# Recognition of a DUF1653 protein by an antibody Fv

The target is a bacterial DUF1653 domain-containing protein: MNKERYFRHFKGGLYKMITVAKDSETLERMVVYQALYGEKGFWVRPEKMFFETVVRDGIEIPRFKEIMEEEISIL

The starting binder is an antibody Fv: VH: QVQLQQSGPRLVRPSQTLSLTCAISGDSITSGIPGWSWIRQSPSRGLEWLGRTYYQSKWYNDYAVSVKSRITVNPDTSRNQFTLQLNSVTPEDTALYYCARMKFDGAFVIVDYWGQGTLVTVSS VL: QSALTQPASVSGSPGQSITISCTGTSSSNFDFNDVTWYQQHPDKAPKVLLYYVSSRASGVSSRFSGSKSGNTASLTISGLQAEDQADYHCSSWDDNLGYVFGGGTKLTVL

Folding the sequences together gives this model.
């Protein structure tokens, strides 16, 4: 069972996924995540948007690319 | 409390390399902030982000398309600094140059600290 | 030319409201949920006014507000004052171009 899931946003930020919650008004599933830099704040984003792709330099890439814990040197 | 202090020459001849240095205090260049950046401003083009360097398990660089073939941004961890090198300059590279920190909280972008600015003139 | 288009100038009288637009081209791929507005007085570095379209930076008056519709973000200044005379820049991240500033808008208070 693991546990800690880490992501790099395509703009460069590093995040830890905390949980998936449900928006109490819309019932939409929301990813709760925490920045691993700066003030290390908590953020939410629709699950569909969190896991979708974006186009960069003509290539589809993940909005948030899952990465291995050993790639997180600032932990 | 983060402060960015710039240094470097203010006059560069055409075809030479423009080099500027930014010293960081109040933060570490290896803190994982993905935005140790150079931005310039000129009357004809306004504000232009040029590129960035940052450390997340390894060093990353991103450069603006307009200067990608001529730019290098290098970290110096021992001095907590980063540099701009812009090769083959022309008079069109005359501008006020800033180093800056870009904050990416929640995946939205703010330039929250700016250096004091260095007006660089490219002239023969 | 910037892929974010702003009017070159806008003017208004004290007490009026004005709006500055920031529009991405159809060929660009900006994140228009992540638009930042900067205010720049002469001989100074820009300062953040709004981020995330409509969130005000610390210490920024509620006279400054932001909105978006499609590929256009808007900065509105109500109750215009003399100190609002400055340059205003929008910015956003484009998936291909990186961080892009608009061309800037000079606001004149008459």
């Amino acid at each position: 069972m693991n546990k800690e899931r880490y992501f790099r946003h395509f703009k460069g930020g590093l995040y830890k996924m905390i949980t998936v919650a449900k928006d109490s008004e819309t019932l939409e599933r929301m990813v709760v995540y925490q920045a691993l830099y700066g003030e290390k704040g908590f953020w939410v984003r629709p699950e569909k948007m969190f896991f979708e792709t974006v186009v960069r330099d003509g290539i589809e890439i993940p909005r948030f690319k899952e990465i291995m814990e050993e790639e997180i040197s600032i932990l | 409390q983060v402060q960015l202090q710039q240094s470097g020459p203010r006059l560069v001849r055409p075809s030479q390399t423009l080099s500027l240095t930014c010293a960081i205090s109040g933060d570490s260049i290896t803190s994982g902030i993905p935005g140790w950046s150079w931005i310039r401003q000129s009357p004809s083009r306004g504000l232009e982000w040029l590129g960035r360097t940052y450390y997340q398990s390894k060093w990353y660089n991103d450069y603006a398309v307009s200067v990608k073939s001529r730019i290098t941004v290098n970290p110096d961890t021992s001095r907590n600094q980063f540099t701009l090198q812009l090769n083959s300059v022309t008079p069109e590279d005359t501008a006020l140059y800033y180093c800056a920190r870009m904050k990416f909280d929640g995946a939205f972008v703010i330039v929250d600290y700016w250096g004091q600015g260095t007006l660089v003139t490219v002239s023969s | 030319q910037s892929a974010l288009t702003q009017p070159a100038s806008v003017s208004g009288s004290p007490g009026q409201s004005i709006t500055i637009s920031c529009t991405g081209t159809s060929s660009s791929n900006f994140d228009f949920n992540d638009v930042t507005w900067y205010q720049q007085h002469p001989d100074k570095a820009p300062k953040v006014l709004l981020y995330y379209v409509s969130s005000r930076a610390s210490g920024v008056s509620s006279r400054f507000s932001g909105s978006k519709s499609g590929n256009t973000a808007s900065l509105t200044i109500s109750g215009l004052q003399a100190e609002d005379q400055a340059d205003y820049h929008c910015s956003s991240w484009d998936d291909n171009l990186g961080y892009v500033f608009g061309g800037g808008t000079k606001l004149t208070v008459l």

Numbering is sequential along each chain. Binder residues carry the prefix VH or VL, and all others belong to the target.

The site comprises the strands and connecting loop from R8 to Y15, the region around Y37 and W43, the stretch from V54 to G58, and C-terminal residues including I67, E71, I72 and S73. All structures and binding effects are model predictions, and experiments might find otherwise.

Each design is compared with the parent sequence, the best so far. Initially this is the starting Fv, which cannot be placed reliably on the target.

## VH Q56Y

Replacing glutamine with tyrosine in CDR-H2, VH Q56Y, reduces predicted binding. A flexible amide becomes a bulky ring, but neither version has a dependable binding geometry, so contacts cannot explain the loss. The glutamine stays.

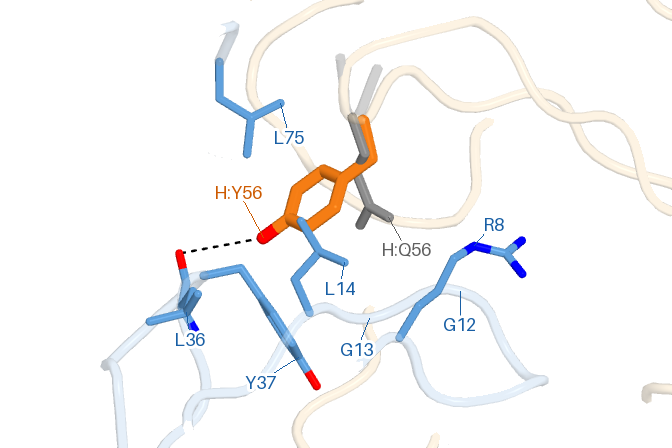
VH Q56Y near target G13, L14 and Y37, with the old side chain gray, the new one orange and target residues blue. Each close-up shows one of several predicted models, with close polar atoms joined by dashes; the discussion ignores those that don't recur across predictions.

## VH Y60W + VL D95S

Predicted binding improves with VH Y60W + VL D95S, and a defined complex emerges. VH W60 lies against target R8 and I67, while VL S95 in CDR-L3 meets F10. A broader ring and the removal of charge beside a phenyl group could both help, though their contributions cannot be separated. This becomes the parent sequence.

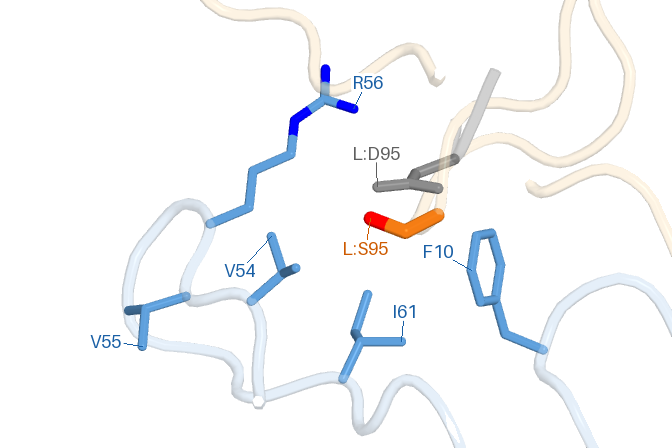
VL D95S beside target F10, V54 and R56.

## VL D34S

VL D34S sharply reduces predicted binding. In the parent sequence, this CDR-L1 aspartate forms a salt bridge with target K11. Serine is shorter and uncharged, and the Fv no longer has a reliable placement, suggesting that the ion pair helps anchor it. The aspartate is retained.

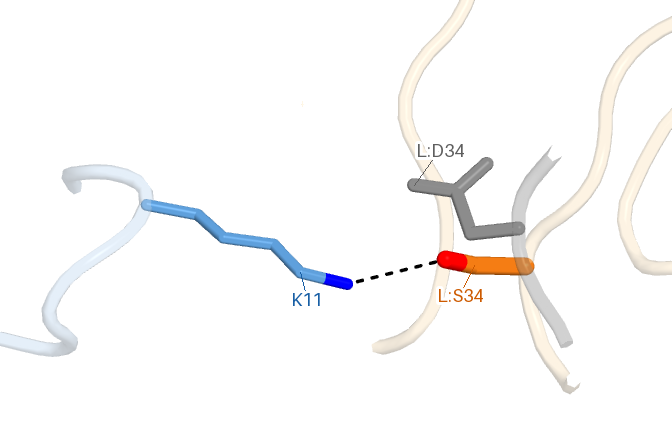
VL D34S and target K11.

## VH W60F + VL S95D

With VH W60F + VL S95D, predicted binding is reduced. The original residues contact target R8, I67 and F10, whereas the mutant's orientation is uncertain. The smaller ring, the restored charge near F10, or both may be responsible. Neither is kept.

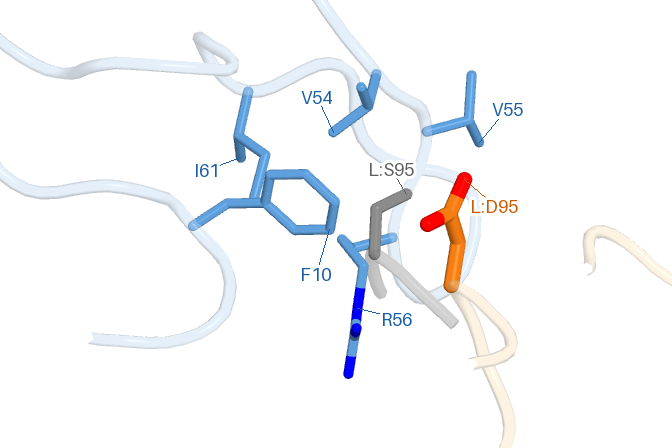
VL S95D near target F10, V54 and R56.

## VH Y54F + VH G106A

VH Y54F + VH G106A leaves predicted binding essentially unchanged. Without its hydroxyl, VH residue 54 trades a hydrogen bond to target R8 for packing against G12. In CDR-H3, the backbone hydrogen bond of VH residue 106 moves from Y37 to Y15, and the alanine rests against Y15 and W43. Gains and losses may cancel, and the parent sequence stands.

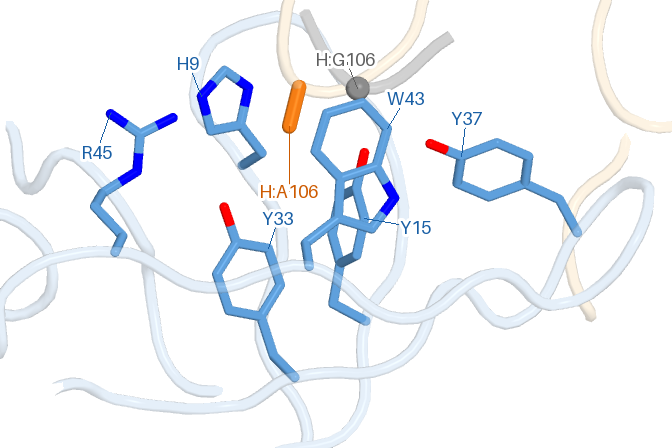
VH G106A among target Y15, Y37 and W43.

## VH W60F

On its own, VH W60F lowers predicted binding. Tryptophan spans target R8 and I67, while phenylalanine yields no trustworthy complex. The smaller ring is thus unfavorable even with VL S95 present, probably because it covers less of this surface. Tryptophan remains.

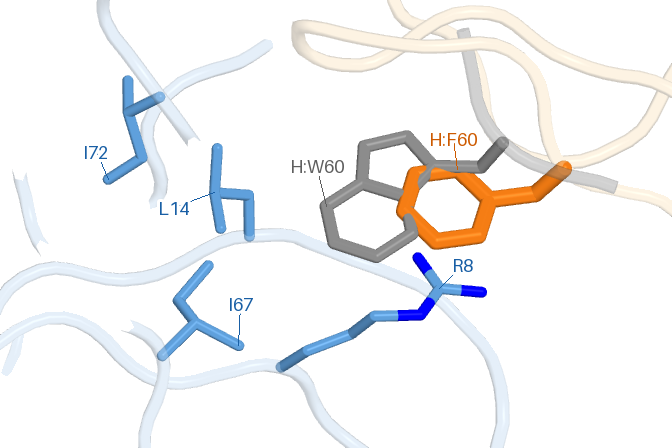
VH W60F beside target R8, I67 and I72.

## VH D105M

Predicted binding holds roughly steady with VH D105M. The aspartate only grazes target Y37 and W43, and methionine likewise just brushes W43. Contacts elsewhere rearrange without net benefit. The charge here appears to matter little, and the mutation is not adopted.

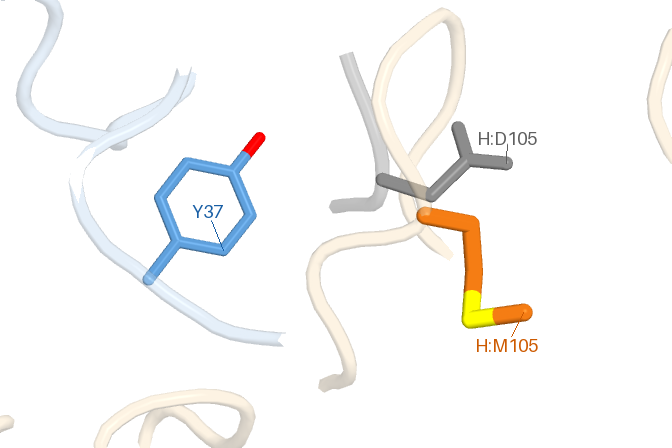
VH D105M near target Y37.

## VH F104D + VL N29A

A large reduction in predicted binding follows VH F104D + VL N29A, and the complex becomes ill-defined. In the parent sequence, VH F104 covers target H9, K11 and G12, while VL N29 scarcely reaches V54 and R56. Exchanging a packed ring for a carboxylate is the likelier cause, although the pair does not isolate it. Both are discarded.

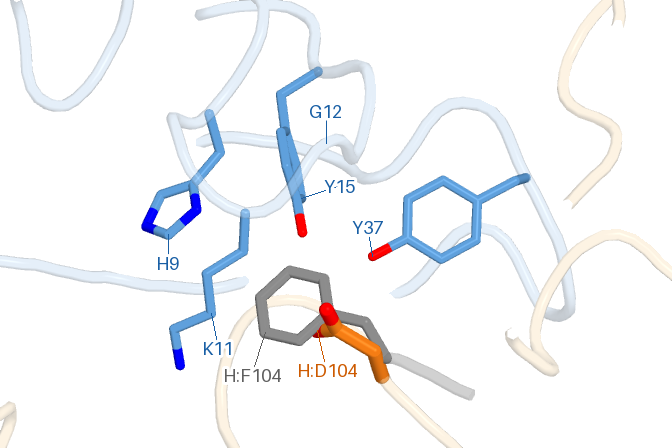
VH F104D beside target H9, K11 and G12.

## VH S57T + VH F104V

VH S57T + VH F104V reduces predicted binding. VH S57 touches target I72 and hydrogen-bonds to the S73 backbone, whereas threonine meets L75 instead. VH V104 keeps contact with K11 and gains a backbone hydrogen bond to Y37, but gives up H9 and G12. Either β-branched residue may fit less well, and neither is retained.

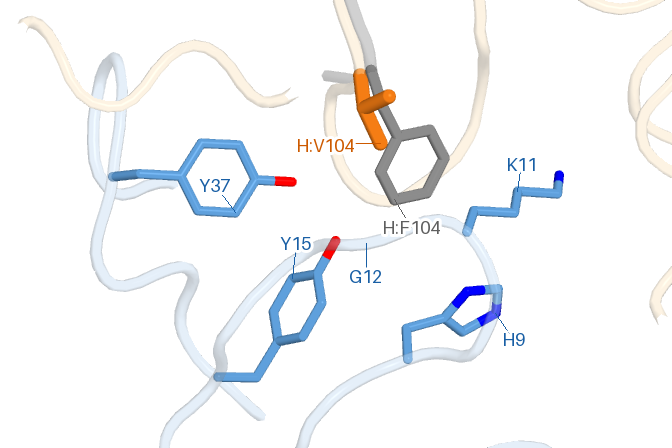
VH F104V near target K11, G12 and Y37.

## VH R52N

Predicted binding falls steeply with VH R52N. The arginine hydrogen-bonds to the target K11 backbone, although it sits near the like charge of R8. Asparagine removes that repulsion yet leaves no credible placement, perhaps because it is too short to reach the backbone. The parent sequence is kept.

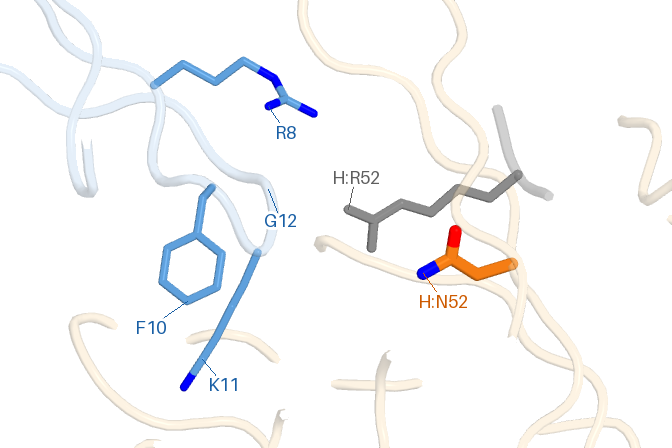
VH R52N beside target R8 and K11.

## VH Y54L

VH Y54L improves predicted binding. The tyrosine's hydrogen bond to target R8 disappears, and leucine only skims R8 and G12, so its own contacts do not explain the gain. The smaller side chain may let other loops settle: VH I33 now meets G38, and VH F104 moves from H9 and K11 to G13 and Y37. The mutation joins the parent sequence.

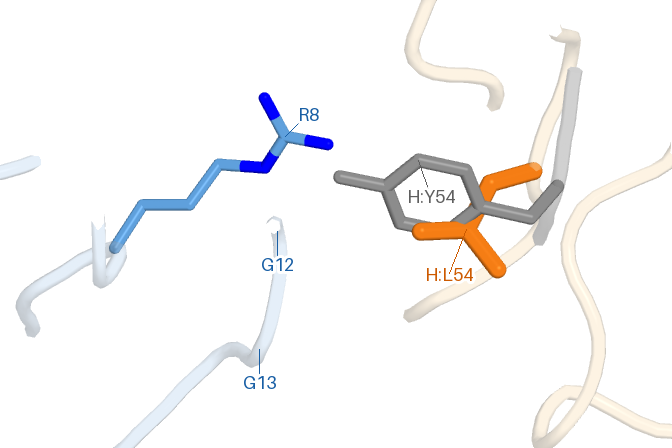
VH Y54L near target R8, G12 and G13.

## VH Q56V

With VH Q56V, predicted binding is greatly reduced. Glutamine hydrogen-bonds to the target L14 backbone and lies along L14 and Y37. Valine has neither the reach nor the amide, which plausibly explains why the complex loses definition. Glutamine stays.

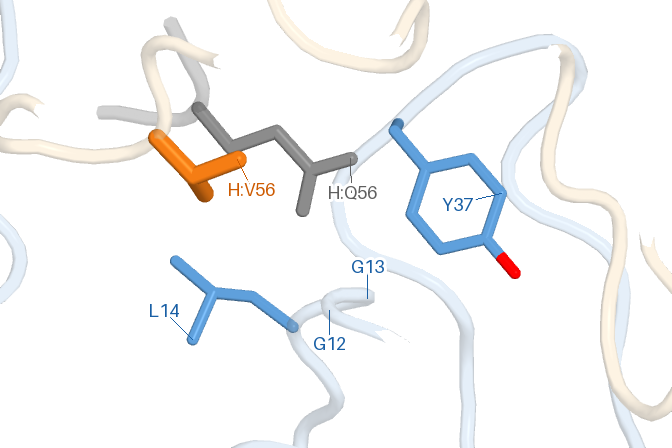
VH Q56V beside target L14 and Y37.

## VH G106P

VH G106P weakens predicted binding. Glycine's backbone hydrogen bond to target Y37 gives way to proline packing against Y15 and W43. Proline restricts the backbone and lacks an amide hydrogen, costs that may outweigh the added nonpolar contact. It is not kept.

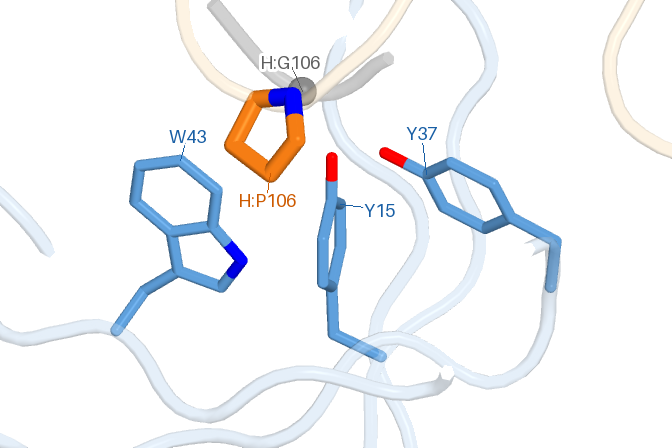
VH G106P among target Y15, Y37 and W43.

## VL S95T

VL S95T makes no appreciable difference to predicted binding. Serine and threonine both rest against target F10, so the extra methyl group seems to be tolerated without adding much. Serine remains in the parent sequence.

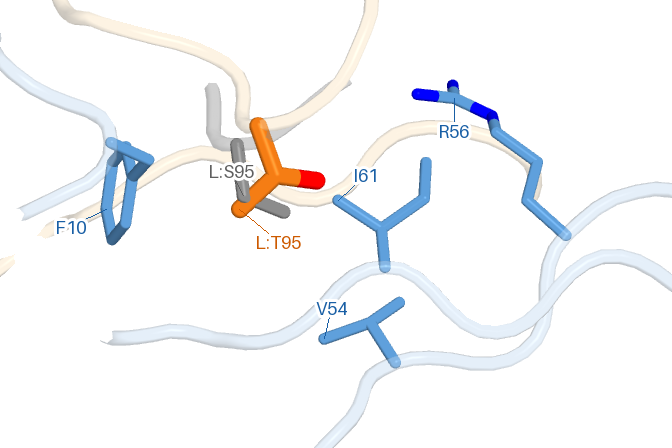
VL S95T beside target F10 and V54.

## VH L54Y + VH K58R

Predicted binding declines with VH L54Y + VH K58R. Tyrosine regains its hydrogen bond to target R8, while the lysine's salt bridge with E71 is replaced by arginine packing against I72. VH I33, VH Q56 and VH S57 also lose packing contacts. Either mutation could contribute, and both are dropped.

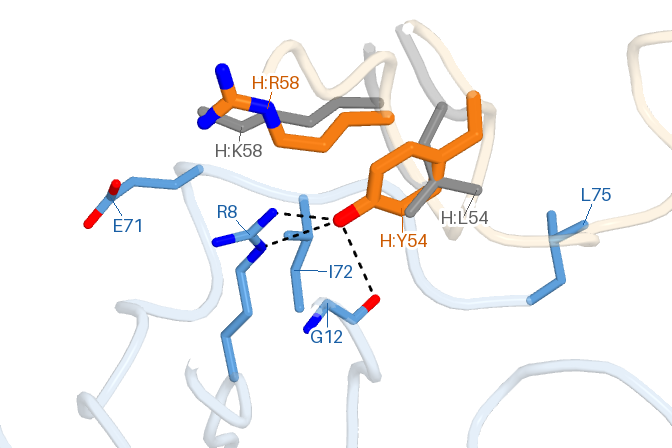
VH L54Y + VH K58R near target R8, E71 and I72.

## VH L54Y + VH F104L

VH L54Y + VH F104L reduces predicted binding. Tyrosine hydrogen-bonds to target R8 and the G12 backbone, and VH L104 keeps Y37 but exchanges G13 for K11. As in the previous design, VH I33 loses G38, hinting that the tyrosine's hydrogen bonds come at the expense of fit elsewhere. The lost phenyl ring may also matter. The parent sequence stands.

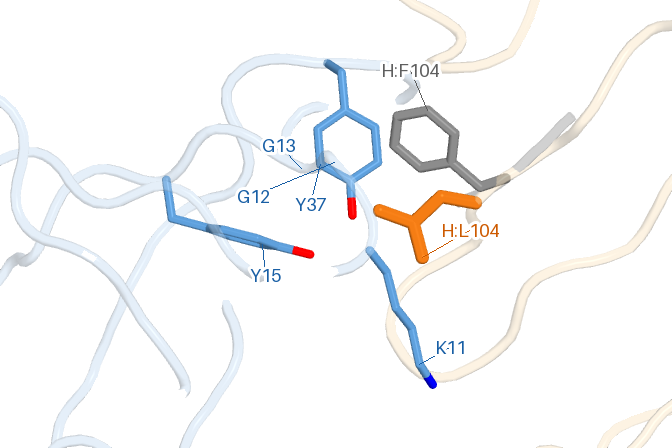
VH F104L beside target K11, G13 and Y37.

## VL D34W

Predicted binding drops markedly with VL D34W. The aspartate both touches target K11 and pairs with its charge, while tryptophan gives no dependable complex. Since small serine and large tryptophan fare similarly, the missing negative charge is the likely common cause. Aspartate is kept.

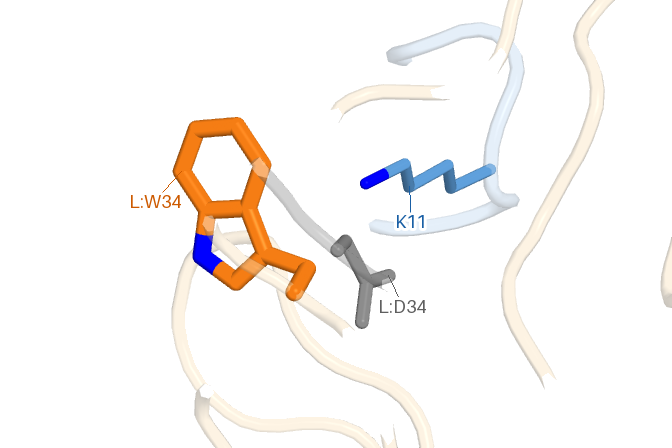
VL D34W and target K11.

## VH R52Y

VH R52Y improves predicted binding and is carried forward. Tyrosine preserves the hydrogen bond to the target K11 backbone and replaces the like-charge encounter with R8 by a hydrogen bond. Unlike asparagine, it apparently combines neutrality with sufficient reach. The Fv also shifts: VH D62 switches its salt bridge from R8 to R56, and the VH Y63 backbone gains a hydrogen bond to R56.

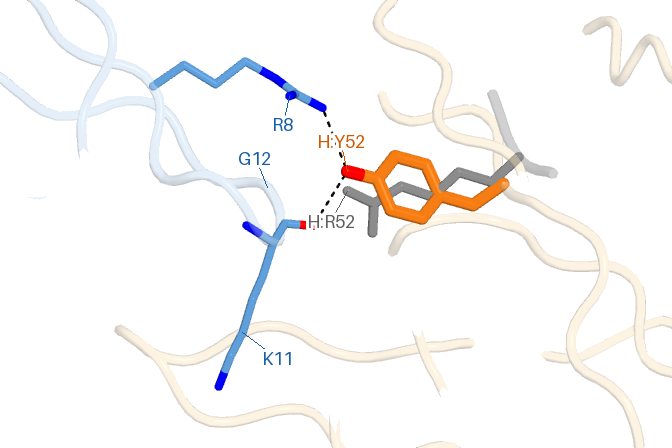
VH R52Y beside target R8, K11 and G12.

## The resulting Fv and the target's preferences

The best design carries VH R52Y + VH Y54L + VH Y60W + VL D95S. Its predicted binding is greatly improved over the start, and its interface is modelled with confidence.

Final sequence: VH: QVQLQQSGPRLVRPSQTLSLTCAISGDSITSGIPGWSWIRQSPSRGLEWLGYTLYQSKWWNDYAVSVKSRITVNPDTSRNQFTLQLNSVTPEDTALYYCARMKFDGAFVIVDYWGQGTLVTVSS VL: QSALTQPASVSGSPGQSITISCTGTSSSNFDFNDVTWYQQHPDKAPKVLLYYVSSRASGVSSRFSGSKSGNTASLTISGLQAEDQADYHCSSWDSNLGYVFGGGTKLTVL

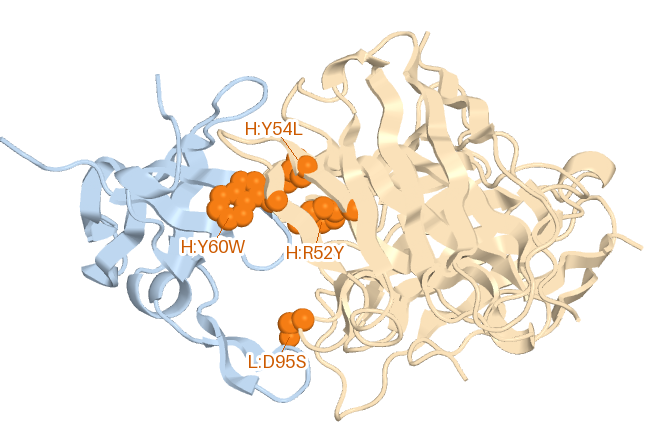
The final complex, with the target pale blue, the binder pale orange and side chains that differ from the start as orange spheres.

The predictions favor an interface built largely on CDR-H2. VH 52 suits a long, neutral hydrogen-bonding residue that reaches both target R8 and the K11 backbone, and VH 54 prefers leucine to tyrosine. VH 56 favors glutamine at the L14 backbone, and VH 60 a broad tryptophan ring across R8, I67 and I72. VH S57 and VH K58 add contacts with I72, although neither is varied alone.

Around target K11, the predictions favor packing from VH F104 and VL W93 together with acidic CDR-L1 residues. VL D34 tolerates neither replacement tried, although VL D31 supplies the salt bridge in the final model. A small, neutral residue suits VL 95 beside F10, and glycine at VH 106 offers its backbone to Y15 and Y37.

The changes predicted to be worth avoiding are loss of charge at VL 34, a short side chain at VH 52, tyrosine or valine at VH 56, a smaller ring at VH 60, proline at VH 106 and, less certainly, loss of the aromatic ring at VH 104.